Mutations in a minibinder against a bacterial DUF190 protein

Our target was a bacterial DUF190 domain-containing protein, with this sequence: MESNQEATRLRIYISNTDKFRHSLLSETLVFAARRYGLAGATVIRGSMGYGSSSVVHTTKFWEITDKLPVVVELVDEAPKIDRFLKGIRPWFDKIPTGCMITAEKVEIVLFKQGVKRKFFEL

The binder was a 70-residue miniprotein, which began as: MEDVSRFLRENYGMERIPYNEPSMIMLEADPSFTNDELREIAEKAYDMGYEMEAERMTYTILVAVSPRRD

In silico complex, binder last:
Amino acid sequence: MESNQEATRLRIYISNTDKFRHSLLSETLVFAARRYGLAGATVIRGSMGYGSSSVVHTTKFWEITDKLPVVVELVDEAPKIDRFLKGIRPWFDKIPTGCMITAEKVEIVLFKQGVKRKFFEL
Amino acid sequence: MEDVSRFLRENYGMERIPYNEPSMIMLEADPSFTNDELREIAEKAYDMGYEMEAERMTYTILVAVSPRRD
């Protein structure tokens, strides 16, 4: 990934409570993105909203559980994004809740990787 | 990679997360595994030719395994 490069921005719209198997879907997506080597992943939490996958909820009498929209945003080169999507596709075939995935062409104006130095490492 | 997948599932009860990528396997592990236990498992995976990473999540431990790069 370099500055002034065309990229794909992927946005995965789910709920903060969605699970795949026993794990939160948002956490599983970020873990997979990092392990796959995508340049970054951001979880954006909505304070309020709805969509095909988001439902304003009522909970049990004595409990309040907030189901909020979450967007997992990924930016990388189109081939990497396409390959990542193929990897995770089975998860979305199995979850019972609705979801939406959008892809958008963007230009990376600046990409700067941080540099960390270990003590006494030159 | 079927050898390390079978090893993790059969000896440690990990459950495979389907992921369509031939160079990586993902699994869920029970959250009761200690960090020391995870390190010992990772060392065994390394001896088999694989790098293992694990991260504690809200309800589970997520595990990823890929071929050793050296």

Every structure and binding outcome here came from computation, and none was measured.

The site combined a target loop, from Lys19 to Leu24, with two helical stretches. One offered Glu27, Phe31, Arg34, Arg35 and Tyr36, and the other Arg83, Gly87, Pro90 and Trp91. The binder met this mixture of aromatic and charged groups with three strands and their neighbouring loops. Each mutant was made from, and compared with, the best design up to that point, which I'll call the reference. Mutations always refer to the binder.

Let's talk about Ser32Asp/Tyr59Asn. Both positions lay in loops, where Ser32 made no lasting contact and Tyr59 rested against the target's Lys19 and Leu24. The pair badly hurt predicted binding, and the model could no longer place the binder reliably. Asparagine is too small and polar to replace an aromatic ring against leucine, so I suspect position 59, although the new aspartate may have contributed.

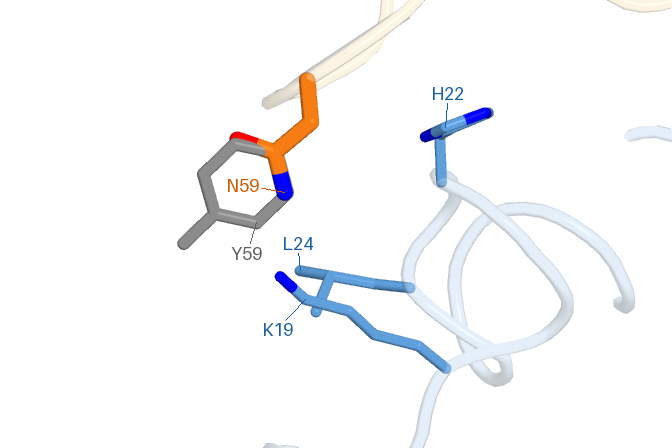
Tyr59Asn is shown near target Lys19, His22 and Leu24, with the old side chain gray, the new one orange and the target's residues blue. The close-ups each come from a single predicted structure, whose polar contacts are dashed; the text follows the consensus of the predictions, so the two can differ.

In Glu55Met/Tyr59Asn, the same tyrosine mutation came with a change on the second strand, where Glu55 had touched target Phe31 and formed a salt bridge with Arg34. This mutant's predicted engagement with the target faded sharply, and no trustworthy binding arrangement emerged. The shared mutation added to the suspicion around Tyr59, but methionine also removed a charge, so the cause was not isolated.

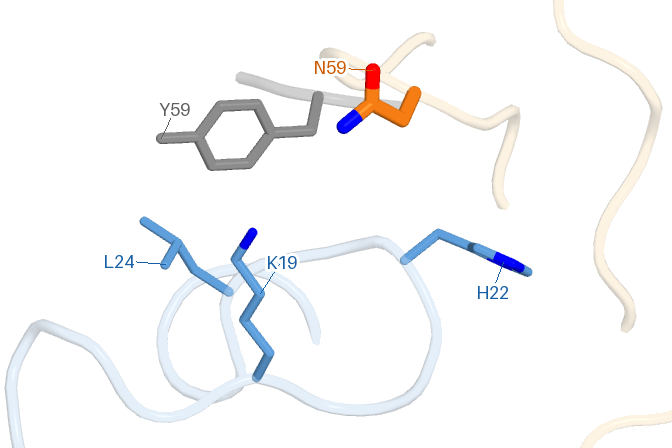
Tyr59Asn appears beside Lys19, His22 and Leu24 of the target.

Glu28Asn/Thr58Leu changed two polar residues. Glu28, on the first strand, had hydrogen bonded to the backbone and side chains of target His22 and Ser23. Thr58, in a loop, had touched target Leu24 and hydrogen bonded to Glu27. From what the model said, binding was likely much diminished, and the binder's position became uncertain. Asparagine is shorter than glutamate and leucine has no hydroxyl, so either could have broken hydrogen bonds that positioned the binder.

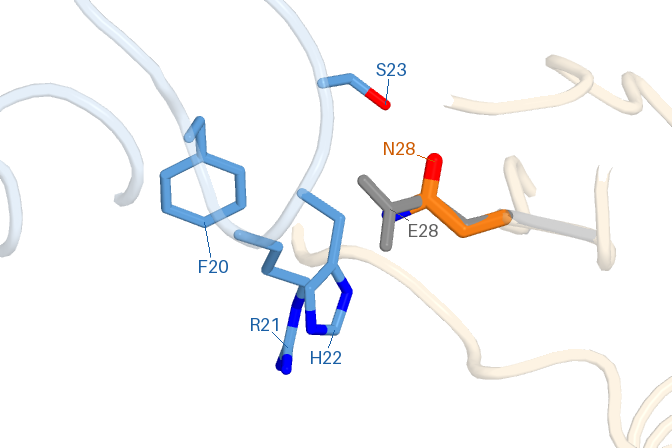
Glu28Asn is laid onto the reference's pose, with target Phe20, Arg21, His22 and Ser23.

Leu62Tyr/Val63Ile lay on the third strand. Leu62 had nestled against target Thr28 and Phe31, while Val63 only grazed Phe31. Should the binder carry this pair, the prediction went, its affinity would fall steeply. There was no dependable complex to inspect. Tyrosine may have been too bulky for the space against the helix, though I can't exclude an effect of the isoleucine.

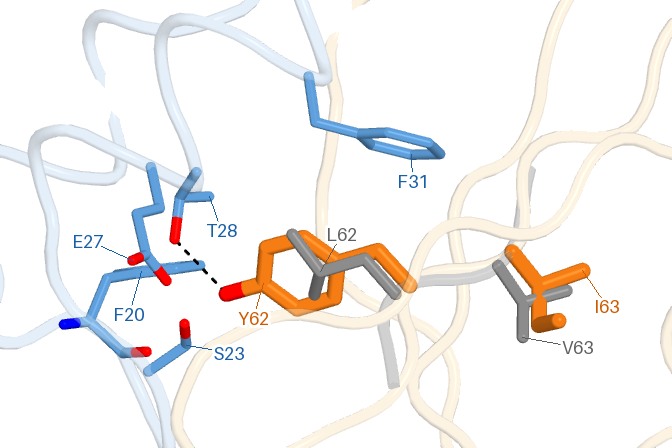
Leu62Tyr/Val63Ile is drawn with target Phe20, Ser23, Glu27, Thr28 and Phe31.

Further along that strand, Val65Ala shortened a residue with no persistent target contact. Predicted affinity after this mutation was about unchanged, and the starting design remained the reference. The alanine just brushed target Arg35, which suggested that the position contributed little to the interface with either side chain.

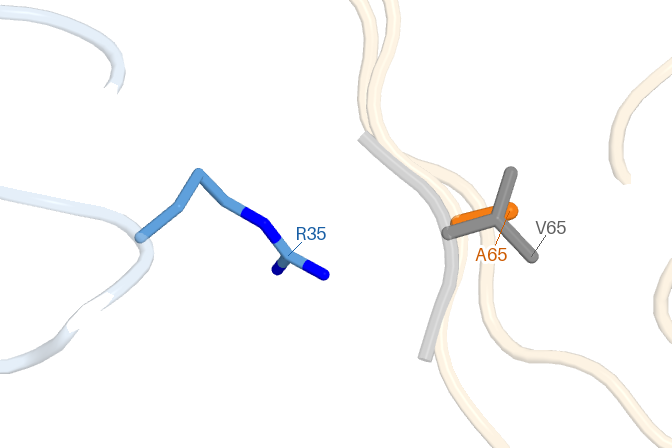
Val65Ala is shown with the target's Arg35.

Next came Glu51Asn/Thr60Ser. Glu51, on the second strand, had no regular partner, while the loop residue Thr60 lay against target His22 and Ser23 and hydrogen bonded to the latter. Relative to the reference, the pair made the predicted interaction stronger, and both mutations were carried forward. Ser60 kept the bond to Ser23 but no longer touched His22, Asn51 stayed out of contact, and binder Glu28 stopped touching target Arg21. The threonine's methyl group seemed dispensable, but these contacts didn't explain the gain.

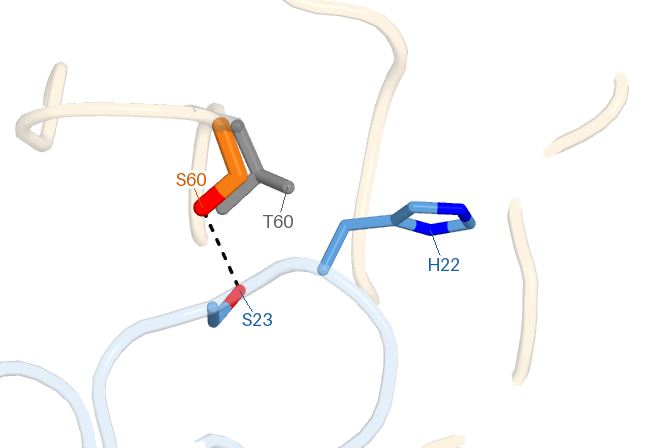
Thr60Ser appears alongside target His22 and Ser23.

Now let's talk about Glu53Gln/Tyr59Lys. Glu53, on the second strand, had formed a salt bridge with target Arg35, and Tyr59 still lay against target Lys19 and Leu24. The pair did great harm to computed binding and left the docking unresolved. Removing an acid near arginine and adding a lysine near lysine could both be unfavorable, as could losing the ring.

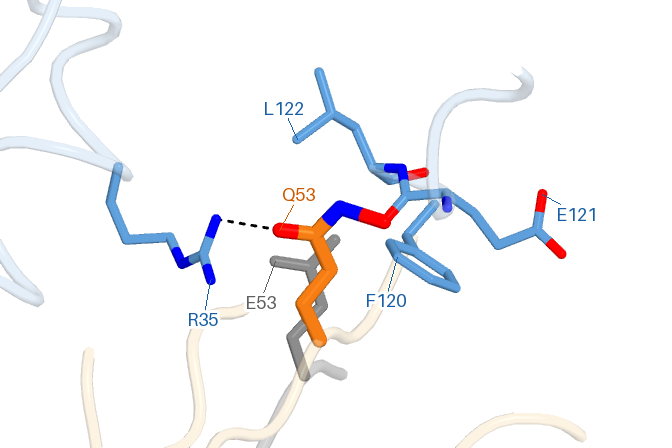
Glu53Gln is shown with target Arg35, Phe120, Glu121 and Leu122.

Met57Lys changed a single loop residue that had leaned on target Glu27 and Phe31. The mutant's modelled engagement dropped markedly, with no convincing placement of the binder. You might have expected lysine to pair with Glu27, but the result suggested that methionine's nonpolar contact with Phe31 was worth more.

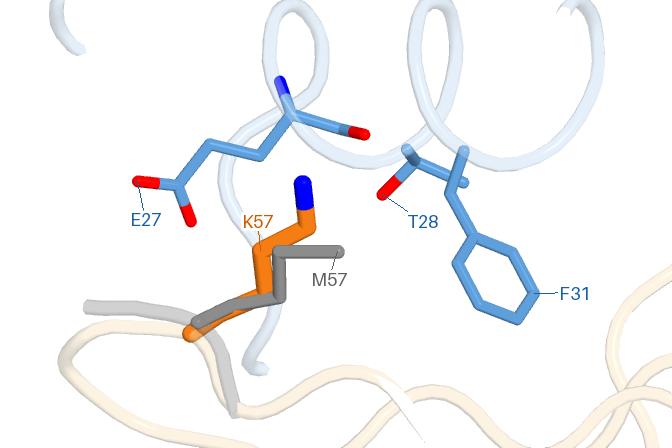
Met57Lys is superimposed on the reference's pose, near target Glu27, Thr28 and Phe31.

Arg16Phe/Met24Phe put aromatic rings at two loop positions. Arg16 had hydrogen bonded through its backbone to target Arg21, and Met24 had touched target Arg35. According to the model, the pair likely enhanced binding, and this mutant became the reference. Phe16 kept the backbone bond, Phe24 reached both Arg35 and Tyr36 on the target, and binder Glu21 also gained contact with Tyr36. Broader packing by the ring at 24 was a plausible reason, though removing a positive charge near Arg21 might have helped too.

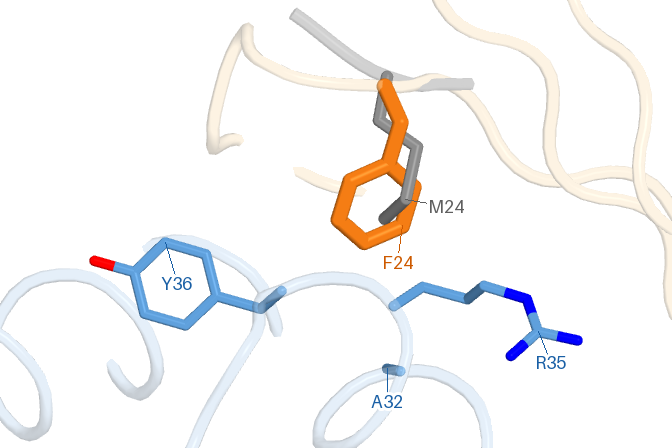
Met24Phe is drawn beside target Ala32, Arg35 and Tyr36.

Ala64Ser added a hydroxyl on the third strand, where alanine had sat against target Phe31 and Arg35. Should the binder carry it, affinity was expected to hold roughly steady, so the reference kept alanine. Serine preserved both contacts and hydrogen bonded to Arg35, while binder Glu28 lost a bond to target His22. The gain and loss may have offset each other.

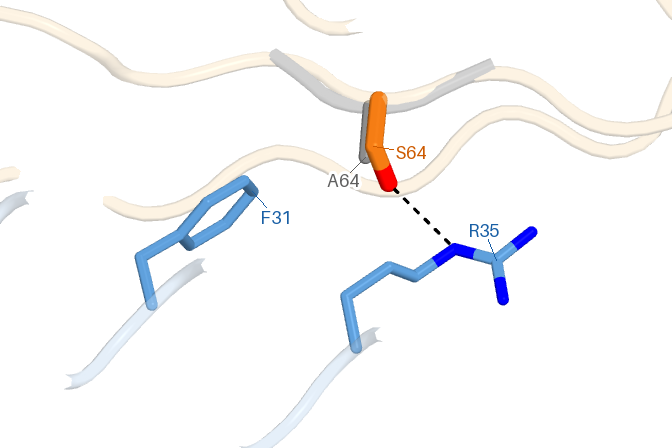
Ala64Ser is shown with Phe31 and Arg35 of the target.

Tyr19Val altered a loop residue that, in the reference, lay against target Gly87 and Ile88. Computed affinity after the mutation was improved, and the valine was carried forward. It kept Gly87, gave up Ile88 and picked up target Tyr36 and Trp91, while binder Pro18 lost contact with target Pro90. A compact, branched side chain probably fitted between those aromatic residues more comfortably than tyrosine.

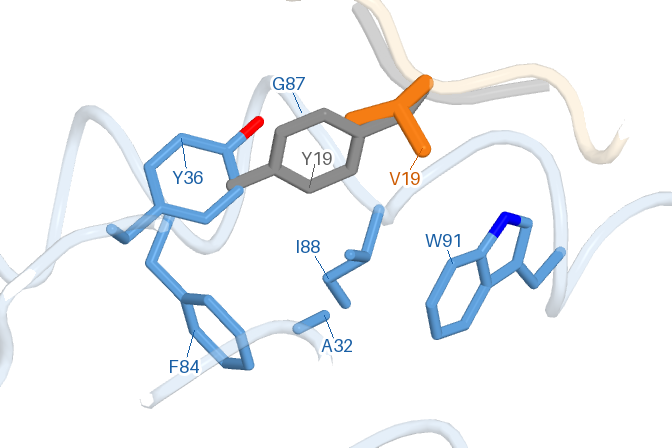
Tyr19Val appears among target Ala32, Tyr36, Phe84, Gly87, Ile88 and Trp91.

Met26Glu/Glu55Ile added an acid to the first strand and removed one from the second. Met26 had contacted target Phe31, Ala32 and Trp91, while Glu55 touched Phe31 and paired with Arg34. Relative to the reference, the modelled interaction was far weaker. Both new residues touched only Phe31, and binder Asn20 lost target Pro90. A charge in methionine's hydrophobic niche was probably costly, and the lost salt bridge may have been too, although binder Glu53 now paired with Arg34.

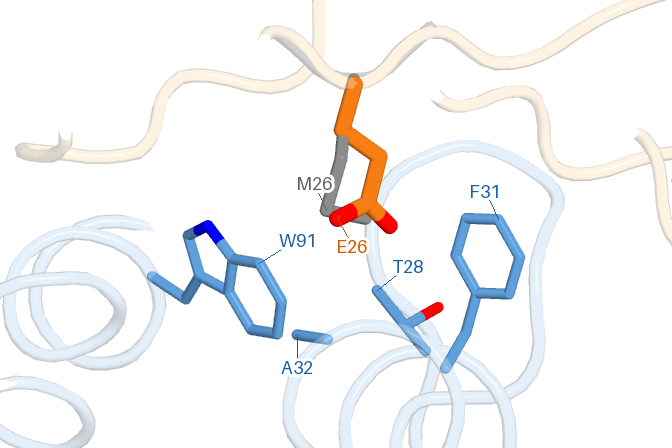
Met26Glu is shown with target Thr28, Phe31, Ala32 and Trp91.

Let's turn to the loop pair Val19Leu/Asn20Glu. Val19 had touched target Tyr36, Gly87 and Trp91, while Asn20 lay against Gly87 and Pro90 and hydrogen bonded to the backbones of Lys86 and Gly87. The pair hardly changed predicted binding and was not kept. Leu19 lost Tyr36 and Glu20 lost the Lys86 bond, but the bond to Gly87 survived. That one joined backbone to backbone, which may explain the tolerance for a different side chain.

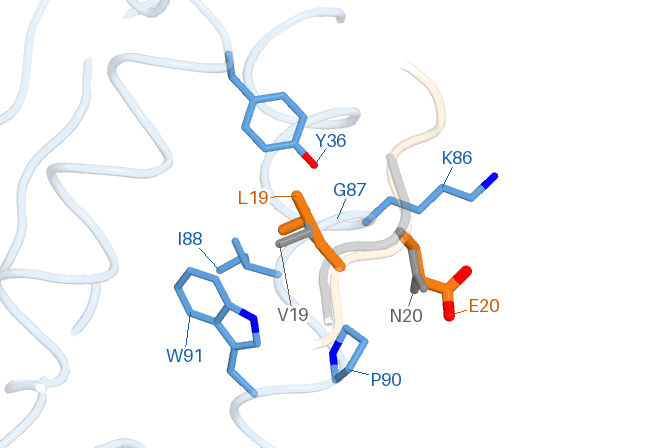
Val19Leu/Asn20Glu is drawn with target Tyr36, Lys86, Gly87, Ile88, Pro90 and Trp91.

Pro18Tyr/Phe24Asp also involved loop positions. Pro18 had rested on target Phe20, with its backbone hydrogen bonded to Trp91, and Phe24 had covered Arg35 and Tyr36. This mutant's predicted engagement weakened greatly. Tyr18 shifted to Tyr36 and Trp91, and Asp24 formed a salt bridge with Arg35 but left Tyr36. Between them, binder Val19 lost target Tyr36 and Gly87, and binder Asn20 gained contacts with Arg35 and Tyr36. The loop appeared to have rearranged, perhaps for want of proline's rigidity, phenylalanine's packing, or both.

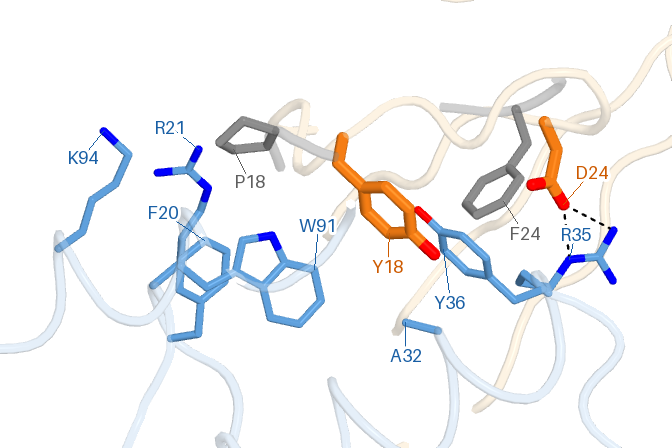
Pro18Tyr/Phe24Asp appears with target Phe20, Arg21, Ala32, Arg35, Tyr36, Trp91 and Lys94.

Phe16Gln/Glu53Pro replaced the loop residue whose backbone bonded to target Arg21 and the strand residue that paired with target Arg35. From what the model said, it likely had little effect on binding, and the reference stood. Gln16 kept the backbone bond, and Pro53 lay against Arg35 with no salt bridge. Binder Glu15 lost its packing against Arg21, and binder Asn20 its bond to Lys86. Neither the ring at 16 nor the acid at 53 seemed essential, unless opposing effects cancelled.

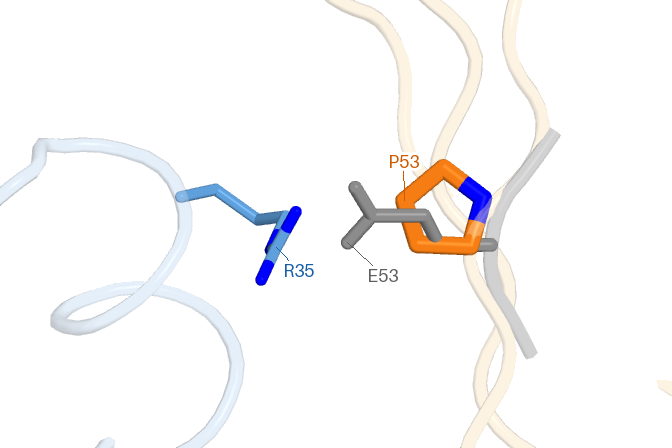
Glu53Pro is shown next to target Arg35.

Glu28Ser/Glu55Leu replaced two strand glutamates, the first hydrogen bonded to target His22 and Ser23, the second touching Phe31 and paired with Arg34. Should the binder carry both, its affinity was predicted to fall a long way, and they were not kept. Ser28 scarcely reached Ser23, Leu55 retained only Phe31, and binder Asn20 lost its contacts with target Lys86 and Pro90. Since binder Glu53 again took over Arg34, the missing hydrogen bonds at 28 looked the likelier cause, though neither mutation was tested alone.

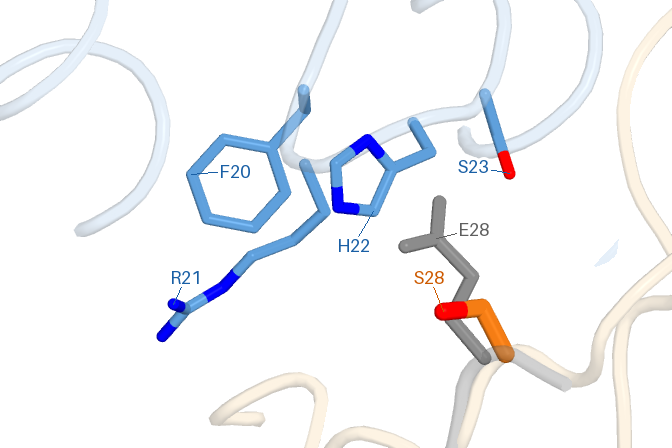
Glu28Ser is drawn near target Phe20, Arg21, His22 and Ser23.

The best design overall carried Arg16Phe/Tyr19Val/Met24Phe/Glu51Asn/Thr60Ser. It was predicted to bind far better than the start, with a confidently modelled interface, and its sequence was: MEDVSRFLRENYGMEFIPVNEPSFIMLEADPSFTNDELREIAEKAYDMGYNMEAERMTYSILVAVSPRRD

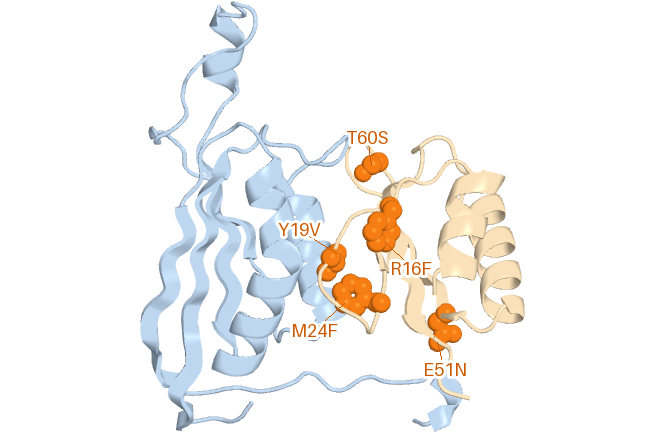
The whole final complex is shown with the target pale blue, the binder pale orange and the side chains that differ from the start as orange spheres.

So what did this target want from a binder? The predictions favored a nonpolar centre, with binder Met26, Met57 and Leu62 around target Phe31 and a small residue at 64. Toward target Tyr36 and Trp91, they favored a compact aliphatic residue at 19, the only gain traced to a single mutation, in a loop that also held Pro18 and Phe24. Along the target's loop, they favored binder Glu28 and Ser60 for hydrogen bonds and Tyr59 for packing, while Thr58 and Glu55 met target Glu27 and Arg34 on the helix. Most of these preferences rested on paired mutations and remained inferences.

The predictions went against a lysine at 57 and, with that same caution, against charges at 24 or 26, shorter neutral residues at 28, a bulky ring at 62 and the loss of the ring at 59. They tended to favor well-fitted packing and intact hydrogen bonds to the target's loop, and an added polar contact was not enough on its own.